Target: large ribosomal subunit protein bL28, from bacteria; the sequence may be one domain of it: MSRKCAVTGKGVQTGNNVSHANNKSRRRWLPNLQETSLLSDTLGRMVRLRLSTNGIRTIEHKGGLDAALLDIPDARLNQDARRVKKQIQKAIEAKKATA
Starting binder, a 94-residue minibinder: PSRREFYRDFRRLVRQFLRQVRRRNRRFRRRIELTESDVDILFRYQERYYRSGDPGALDEMFRYLNRRFGRIPRRDMRRFRRYLRAFHRFHRRQ

Predicted starting complex, target first:
Amino acid sequence: MSRKCAVTGKGVQTGNNVSHANNKSRRRWLPNLQETSLLSDTLGRMVRLRLSTNGIRTIEHKGGLDAALLDIPDARLNQDARRVKKQIQKAIEAKKATA
Amino acid sequence: PSRREFYRDFRRLVRQFLRQVRRRNRRFRRRIELTESDVDILFRYQERYYRSGDPGALDEMFRYLNRRFGRIPRRDMRRFRRYLRAFHRFHRRQ
């Protein structure tokens, strides 16, 4: 379960040495992570990702989920987003192989 | 899913679709922006399709898009139709 925005890499930072047991601290909690459902046109299905408001805006600006994931470096993507990016790349390669 | 979430997800889908069409087609030189009225009209058509499965509702929606934004290539329209089905399947299974 990723606690980071899927495409900006920003999100809830649990701190280097501090466990997340402190439910009272509002400052370690980064706002606006939303479970967001977006269509992948390459995969032909909806994909659920946890995204910040900025992450959602980035995806919209880049023209959709597929274009955004292909354009954003892997280092910025969380594990879930990297997995989706790989699936998209694999689907694109499969289409080339049959063309 | 709440009707508000359904509407919000649909608006994103339409915005994504139109951006992709614009990027792929030089004929879309004008940057005609999607208005709230456009989204409301498109939402009503897709909602009818969602409830009834009537392909006529999709035909009306595509006619509106072509009238509003200019001719959209058939391959892009077929792709959008498939994505609407996937979109609806996803929201039914939640």
């Amino acid at each position: 379960m990723s606690r980071k925005c899927a495409v900006t890499g920003k999100g809830v930072q649990t701190g280097n040495n501090v466990s997340h047991a402190n439910n009272k601290s509002r400052r370690r909690w980064l706002p606006n992570l939303q479970e967001t459902s977006l269509l992948s046109d390459t995969l032909g299905r909806m994909v659920r990702l946890r995204l910040s408001t900025n992450g959602i805006r980035t995806i919209e600006h880049k023209g959709g989920l597929d274009a955004a994931l292909l354009d954003i470096p892997d280092a910025r993507l969380n594990q879930d987003a990297r997995r989706v990016k790989k699936q998209i790349q694999k689907a694109i390669e499969a289409k080339k192989a049959t063309a | 899913p709440s009707r508000r979430e359904f509407y919000r997800d649909f608006r994103r889908l339409v915005r994504q679709f139109l951006r992709q069409v614009r990027r792929r087609n030089r004929r879309f030189r004008r940057r005609i922006e999607l208005t709230e009225s456009d989204v409301d009209i498109l939402f009503r058509y897709q909602e009818r399709y969602y409830r009834s499965g009537d392909p006529g509702a999709l035909d009306e929606m595509f006619r509106y898009l072509n009238r509003r934004f200019g001719r959209i290539p058939r391959r892009d329209m077929r792709r959008f139709r498939r994505y609407l089905r996937a979109f609806h399947r996803f929201h039914r299974r939640q």
Every structure, contact and effect on binding described here is computed, a reasonable guess from a structure prediction model and not a laboratory measurement.

## Round 1: positions 9, 16, 20 and 87

Four changes are made together: Asp9Pro, Gln16Arg, Gln20Tyr and Phe87Tyr. The first three sit on the binder's helix 1, where Asp9 only grazes target Ser37, Gln16 hydrogen-bonds to the backbone of target Leu39 and lies against Gly64, and Gln20 hydrogen-bonds to the backbone of Gly63. Phe87, on helix 4, covers target Met46.

The variant scores far below the parent, which stays in place. The model gives no reliable placement for the new side chains, so their contacts cannot be read. One likely contributor is proline, which fits poorly inside a helix, but the four changes cannot be separated.

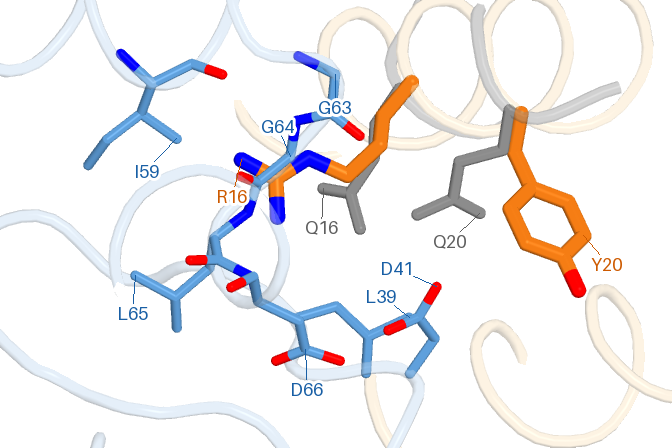
Gln16Arg and Gln20Tyr, with the variant laid onto the earlier design's pose: old side chains gray, new ones orange, and target residues, including Leu39, Asp41, Gly63 and Gly64, blue. Dashes in these pictures mark polar contacts in a single prediction; the text goes by what most predictions agree on, which may be fewer bonds.

## Round 2: positions 12 and 90

The changes are Arg12Lys and Phe90Tyr. Arg12, on helix 1, rests on target Thr36. Phe90, near the end of helix 4, lies against target Ser37 and Met46.

Together they are predicted to weaken binding, and the parent is kept. The new contacts are not resolved with any confidence, so this round alone cannot say which change is at fault. Both positions are worth remembering.

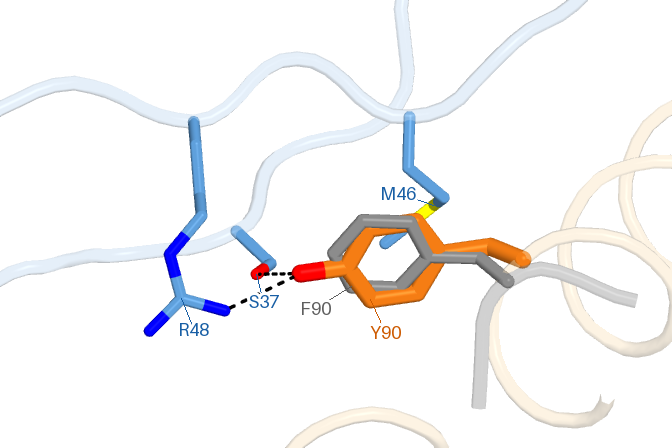
Phe90Tyr beside target residues Ser37, Met46 and Arg48.

## Round 3: positions 20 and 83

Gln20Tyr returns, now paired with Tyr83Ile. Gln20 hydrogen-bonds to the backbone of target Gly63, while Tyr83, on helix 4, lies over target Leu39 and Asp41.

The pair ranks lower than the parent and is dropped. Again the modelled pose is too uncertain to list new contacts. A plausible reason is lost polarity at position 83: isoleucine cannot hydrogen-bond through its side chain, a drawback beside a charged aspartate.

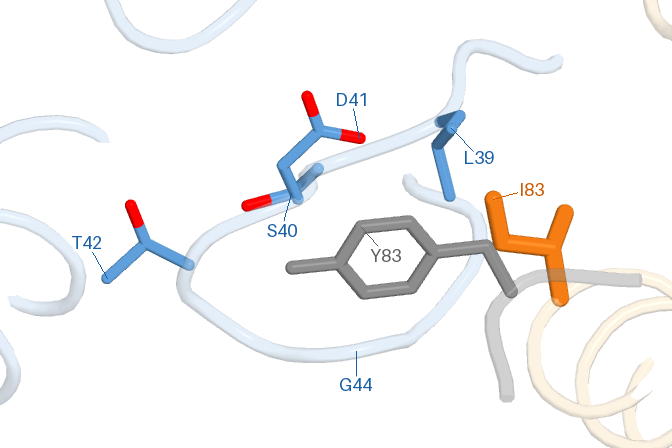
Tyr83Ile near target residues Leu39, Ser40, Asp41, Thr42 and Gly44.

## Round 4: positions 12, 16, 23 and 94

Here Arg12Gln, Gln16Asn, Arg23Phe and Gln94Glu are combined. Arg12 touches target Thr36; Gln16 holds the backbone of Leu39 and meets Gly64; Arg23 hydrogen-bonds to the backbone of His61 and lies along Lys62. Gln94, at the binder's loose C-terminal end, makes only slight contact with target Arg48.

Predicted binding is weaker, so the parent remains. No dependable contacts are available for the variant. Phenylalanine at 23 cannot replace arginine's side-chain hydrogen bond, which may contribute, though the other three changes are equally open to blame.

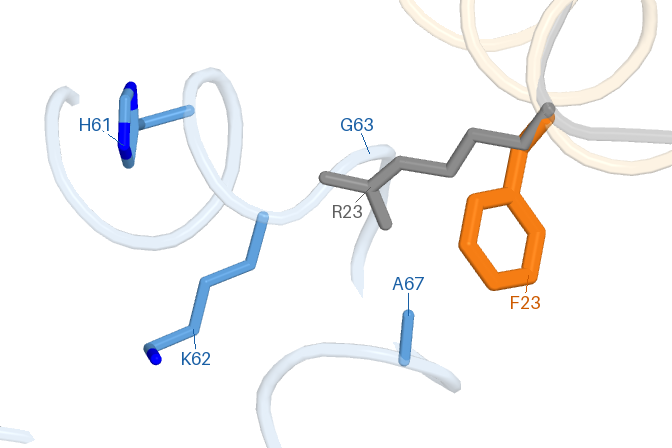
Arg23Phe, with the variant laid onto the earlier design's pose, near target residues His61, Lys62, Gly63 and Ala67.

## Round 5: positions 19 and 94

The changes are Arg19Phe and, again, Gln94Glu. Arg19 is on helix 1, hydrogen-bonding to the backbone of target Glu60 and resting against that residue. Gln94 still has only its slight contact with Arg48.

The result is level with the parent, which is retained. Phe19 now lies against target Gly63 instead of Glu60, and Glu94 forms a salt bridge with Arg48. A gain in charge pairing at one site may offset a lost hydrogen bond at the other, but the pair does not reveal each change's share.

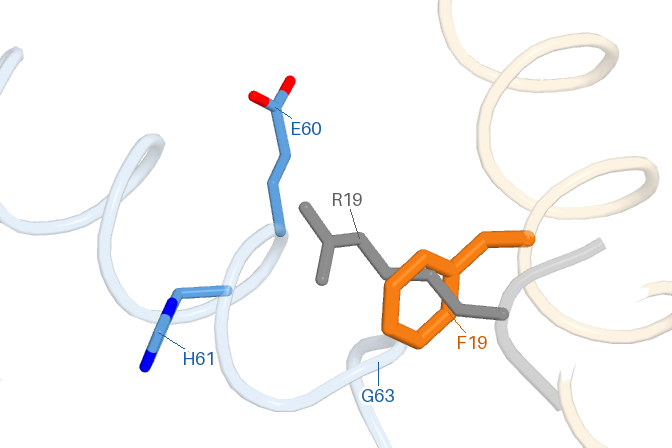
Arg19Phe near target residues Glu60, His61 and Gly63.

## Round 6: positions 12 and 90

Phe90Tyr is tried again, this time with Arg12Val. As before, Arg12 touches target Thr36, and Phe90 covers Ser37 and Met46.

This pair is predicted to strengthen binding, and both changes are carried forward in a new parent. Val12 rests on target Leu38. Tyr90 keeps its contacts with Ser37 and Met46 and adds hydrogen bonds to Ser37 and Arg48. Elsewhere, Arg8 gains contacts with Gln34 and Glu35, while Arg19 no longer lies against Glu60.

The comparison with round 2 is instructive: Phe90Tyr is common to both, so the different outcomes trace to valine versus lysine at 12. An uncharged, apolar side chain probably suits target Leu38 better.

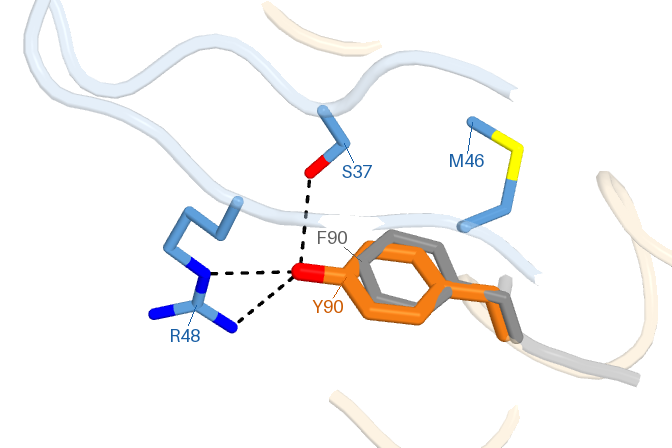
Phe90Tyr beside target residues Ser37, Met46 and Arg48.

## Round 7: positions 90 and 94

Now Tyr90Asp is joined by Gln94Tyr. In the parent, Tyr90 hydrogen-bonds to target Ser37 and Arg48 and lies against Ser37 and Met46; Gln94 grazes Arg48.

The variant is expected to reduce affinity, so neither change is kept. Asp90 still reaches Ser37, touches Met46 and forms a salt bridge with Arg48, with an added hydrogen bond from its own backbone to Arg48. Tyr94 finds no lasting partner, and Val12 loses Leu38. Despite the new charge pairing, losing the aromatic ring over Met46 may be costly.

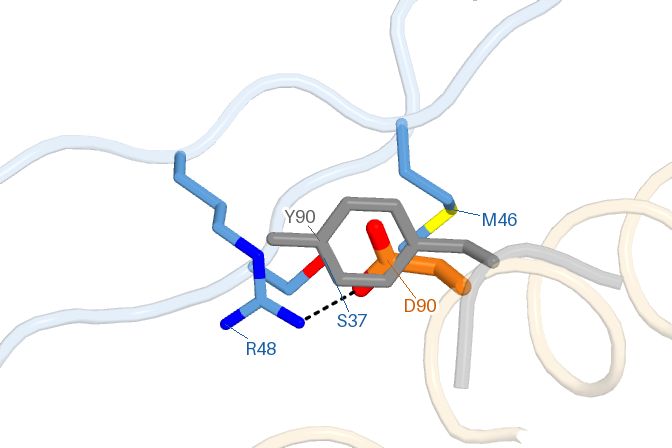
Tyr90Asp near target residues Ser37, Met46 and Arg48.

## Round 8: positions 19 and 87

The changes are Arg19Gln and Phe87Glu. Arg19 now hydrogen-bonds to the backbone of target Glu60 and His61 and lies against His61 and Gly63. Phe87 covers Met46.

The pair ranks far lower than the parent and is set aside. Its contacts cannot be assigned reliably. A likely problem is the negative charge of Glu87, placed where an apolar ring had met apolar Met46, though Arg19Gln may also contribute.

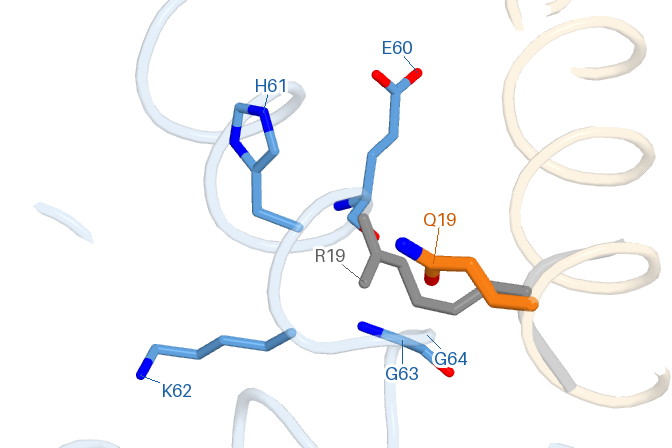
Arg19Gln, with the variant laid onto the earlier design's pose, near target residues Glu60, His61, Lys62, Gly63 and Gly64.

## Round 9: positions 16 and 87

Gln16Asn and Phe87Gln come next. Gln16 currently rests on target Gly64, and Phe87 on Met46.

Predicted binding is much weaker, and the parent stands. The model offers no trustworthy new contacts. Glutamine at 87 is polar, so the inference from round 8 extends to an uncharged side chain: this site may need an apolar surface. Asn16 remains a possible contributor.

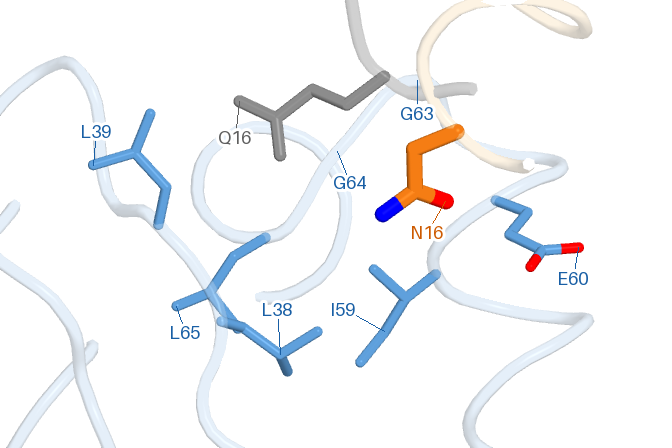
Gln16Asn near target residues Leu38, Leu39, Ile59, Glu60, Gly63 and Gly64.

## Round 10: positions 16 and 19

Two neighbors on helix 1 change: Gln16Ile and Arg19Tyr. Gln16 rests on target Gly64; Arg19 hydrogen-bonds to the backbone of Glu60 and His61 and touches His61 and Gly63.

The pair scores far above the parent, and both changes are carried forward. Ile16 meets Glu60 as well as Gly64. Tyr19 lies against Glu60, His61 and Gly63 and still hydrogen-bonds to the backbone of His61. Val12 gains Ile56, and Gln20 gains a contact with Gly63. More apolar and aromatic surface on this face is a reasonable explanation, but the credit belongs to the pair.

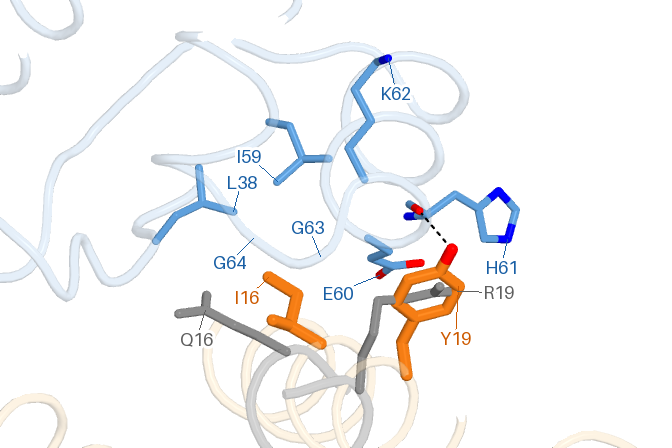
Arg19Tyr and Gln16Ile near target residues Ile59, Glu60, His61, Gly63 and Gly64.

## Round 11: positions 9, 28, 31 and 37

The four changes are Asp9Glu, Phe28Pro, Arg31Pro and Ser37Arg. Asp9 hydrogen-bonds to the backbone of target Ser37 and rests against it. Binder residues Phe28 and Arg31, in a loop, and the binder's own Ser37, on helix 2, have no steady contact with the target.

The set is predicted to enhance affinity and becomes the parent. Glu9 keeps the earlier contacts and adds a hydrogen bond to target Ser37's side chain, perhaps helped by its extra length. The other three still touch nothing steadily, and Val12 loses Leu38. The contacts cannot tell how the gain is shared.

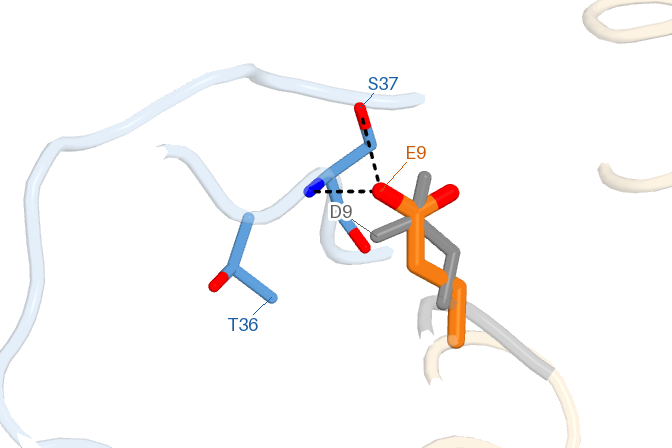
Asp9Glu near target residues Thr36 and Ser37.

## Round 12: positions 16 and 19

The same pair of positions changes again, through Ile16Tyr and Tyr19His. Ile16 lies against target Glu60 and Gly64; Tyr19 covers Glu60 and His61 and hydrogen-bonds to His61.

The variant ranks below the parent, which is kept. Tyr16 touches Leu39, Asp41, Gly63 and Gly64 and hydrogen-bonds to Asp41, yet His19 merely grazes Gly63. Arg24 and Tyr83 gain polar contacts with Asp41, while Glu5, Val12 and Gln20 lose contacts with Arg48, Ile56 and Gly63 respectively. Bulky Tyr16 may displace useful neighbors, so more contacts at one residue need not help overall.

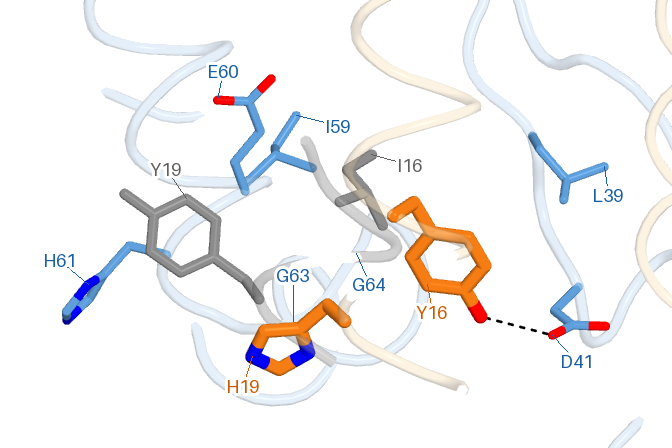
Ile16Tyr and Tyr19His near target residues Leu39, Asp41, Glu60, His61, Gly63 and Gly64.

## Round 13: positions 16 and 75

Ile16Phe is paired with Arg75Glu. Ile16 still rests on target Glu60 and Gly64, while Arg75, on helix 4, has no steady target contact.

The pair is predicted to weaken binding greatly, and the parent survives. Phe16 retains only a marginal touch on Glu60. Tyr83 gains a hydrogen bond to Asp41, but Tyr19 loses the one to His61. Phenylalanine's larger ring may fit less well than isoleucine here; an effect of Glu75 cannot be excluded.

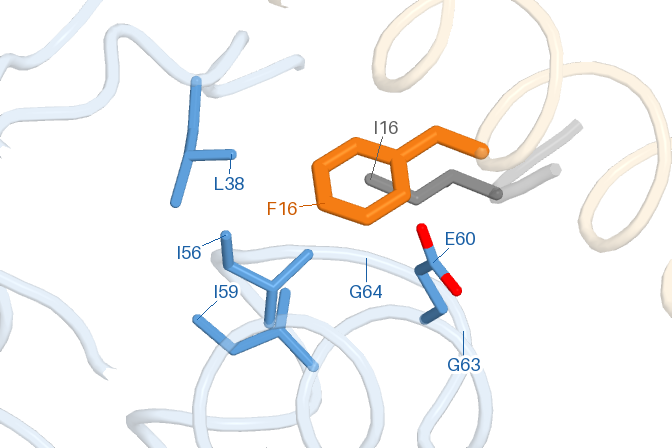
Ile16Phe near target residues Leu38, Ile56, Ile59, Glu60, Gly63 and Gly64.

## Round 14: positions 7, 26, 85 and 86

The changes are Tyr7Arg, Arg26Gly, Arg85Asp and Ala86Ile. Ala86, on helix 4, just reaches target Leu39 and Met46. The other three residues have no steady contact with the target.

Together they score above the parent, and all four are carried forward. Ile86 now lies against Leu39, Gly44, Arg45 and Met46, and Tyr83 gains a hydrogen bond to Asp41. The larger apolar side chain plausibly helps by covering more of the target, although the three changes away from the interface may matter too.

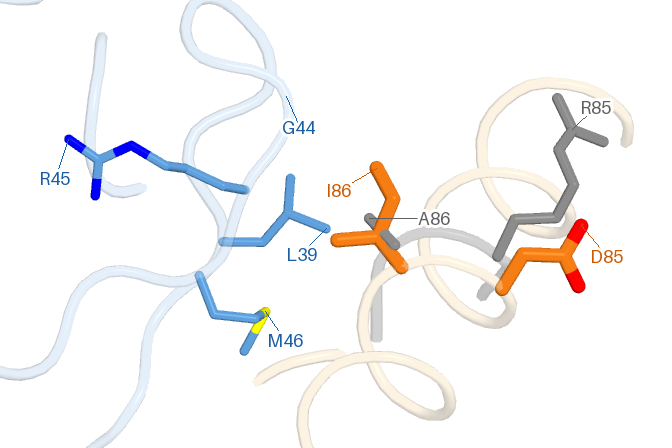
Ala86Ile and Arg85Asp near target residues Leu39, Gly44, Arg45 and Met46.

## Round 15: positions 28 and 60

Pro28Ile alters the loop after helix 1, and Glu60Arg alters the binder's own helix 3. Pro28 makes a slight contact with target His61; the binder's Glu60 has none.

Predicted binding is essentially unchanged, so the parent stays. Neither new residue holds a steady contact, which is consistent with positions at the margin of the interface.

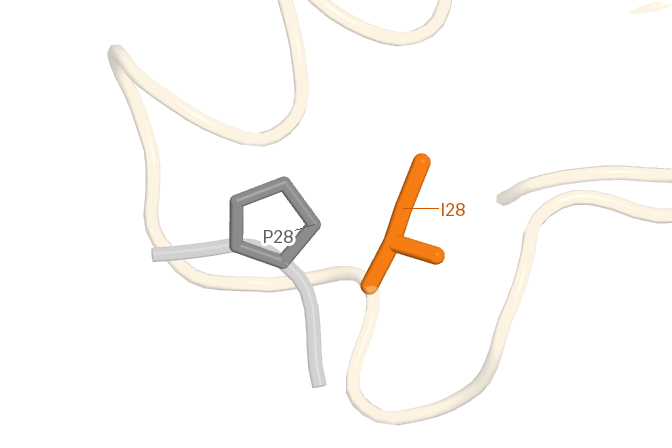
Pro28Ile, with the old binder laid onto the new pose and no target residue close enough to be drawn.

## Round 16: positions 20 and 86

The changes are Gln20Arg and Ile86Phe. Gln20 hydrogen-bonds to the backbone of target Gly63 and rests against it; Ile86 covers Leu39, Gly44, Arg45 and Met46.

The variant is expected to reduce affinity and is not adopted. Arg20 keeps Gly63 and adds a salt bridge with Asp41, but Arg82 loses its own salt bridge with that aspartate. Phe86 gives up Gly44. The new charge pairing may therefore replace an existing one without adding much.

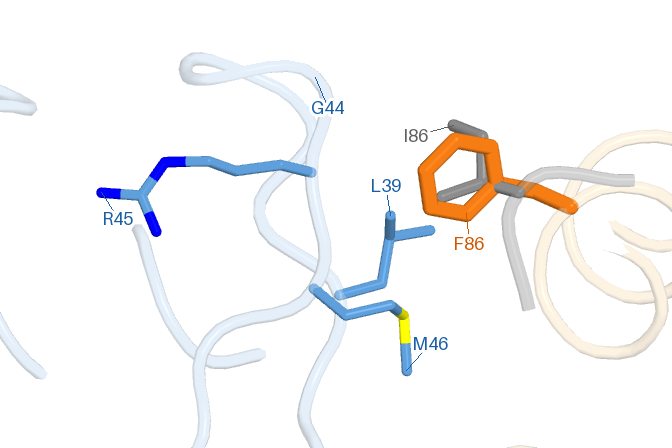
Ile86Phe near target residues Leu39, Gly44, Arg45 and Met46.

## Round 17: positions 6, 9, 62 and 89

Phe6Met, Glu9Asp, Phe62Ile and Arg89Asp are made together. Only Glu9 has steady target contacts: it touches Thr36 and Ser37, hydrogen-bonds to Ser37's backbone and side chain, and forms a salt bridge with Arg48.

The set ranks level with the parent, which is retained. Asp9 keeps Ser37 and the hydrogen bond to its backbone but loses the other contacts, perhaps because it is shorter. The contacts do not explain why this loss leaves the prediction unmoved.

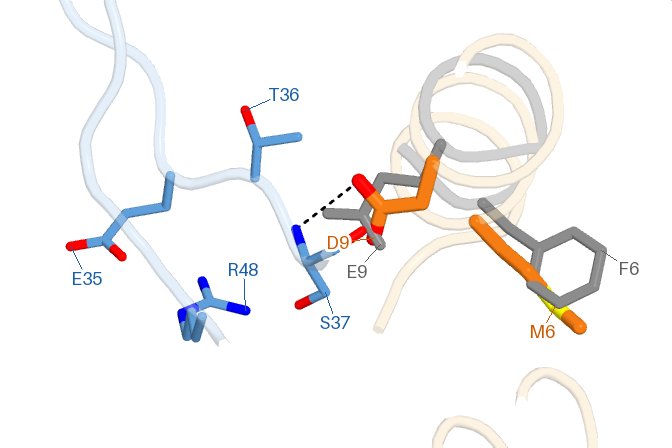
Glu9Asp and Phe6Met near target residues Glu35, Thr36, Ser37 and Arg48.

## Round 18: positions 13, 15, 19 and 87

The changes are Leu13Asn, Arg15Phe, Tyr19Phe and Phe87Tyr. Leu13 rests on target Leu39; Arg15 lies along Glu60 and forms a salt bridge with it; Tyr19 covers Glu60 and His61; Phe87 covers Met46.

Predicted binding is weaker, and the parent holds. Asn13 hydrogen-bonds to the backbone of Ser37 and Leu39 and touches Leu38. Phe15 meets Glu60 and His61, Phe19 meets His61 and Gly63, and Tyr87 stays on Met46. Arg23 loses Lys62, and Tyr83 trades Asp41 for Met46. Lost charge pairing at 15 is one possible cost among several.

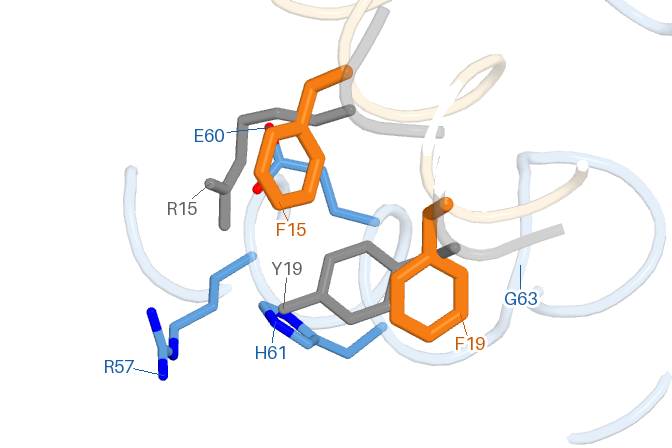
Tyr19Phe and Arg15Phe near target residues Arg57, Glu60, His61 and Gly63.

## Round 19: positions 5 and 15

Glu5Asp and Arg15Leu both affect salt bridges on helix 1: Glu5 pairs with target Arg48, and Arg15 with Glu60, which it also touches.

The outcome is a tie, so the parent is unchanged. Asp5 makes no steady contact, and Leu15 keeps only its contact with Glu60. Both salt bridges disappear without a predicted penalty, suggesting that neither is essential in this setting.

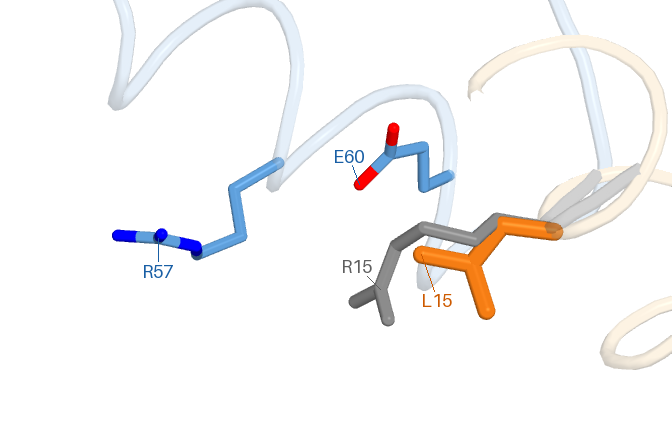
Arg15Leu near target residues Arg57 and Glu60.

The overall best is the parent established in round 14, predicted to bind far more strongly than the starting design: PSRREFRREFRVLVRIFLYQVRRRNGRPRRPIELTERDVDILFRYQERYYRSGDPGALDEMFRYLNRRFGRIPRRDMRRFRRYLDIFHRYHRRQ

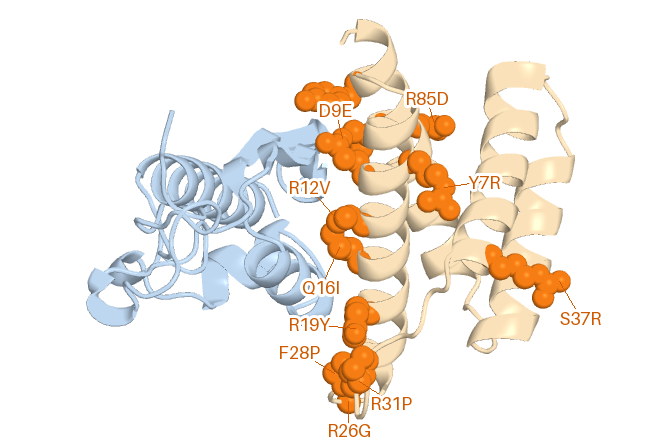
The whole final complex, with the target pale blue, the binder pale orange and the side chains that differ from the start shown as orange spheres.

## What this target wants from a binder

The predictions favor two helices sharing the work. On helix 1, position 12 suits a small apolar residue: valine outperforms lysine when Tyr90 is held constant. Position 16 favors isoleucine; arginine, asparagine, tyrosine and phenylalanine all appear in weaker variants, though always with other changes. Tyrosine at 19 works well beside Ile16, while Gln20 is best left to hold the backbone of target Gly63.

On helix 4, keep Phe87 over target Met46, since every variant that replaces it ranks lower, always in company. Isoleucine at 86 and tyrosine at 90 belong to improved combinations, and Tyr83 is worth keeping near target Asp41.

Acidic residues at 9 suit target Ser37, with glutamate and aspartate both tolerated. The salt bridges from 5 and 15 look dispensable together. Avoid proline within helix 1, polar replacements at 87, and the assumption that an extra charge pair or a larger ring must improve predicted binding.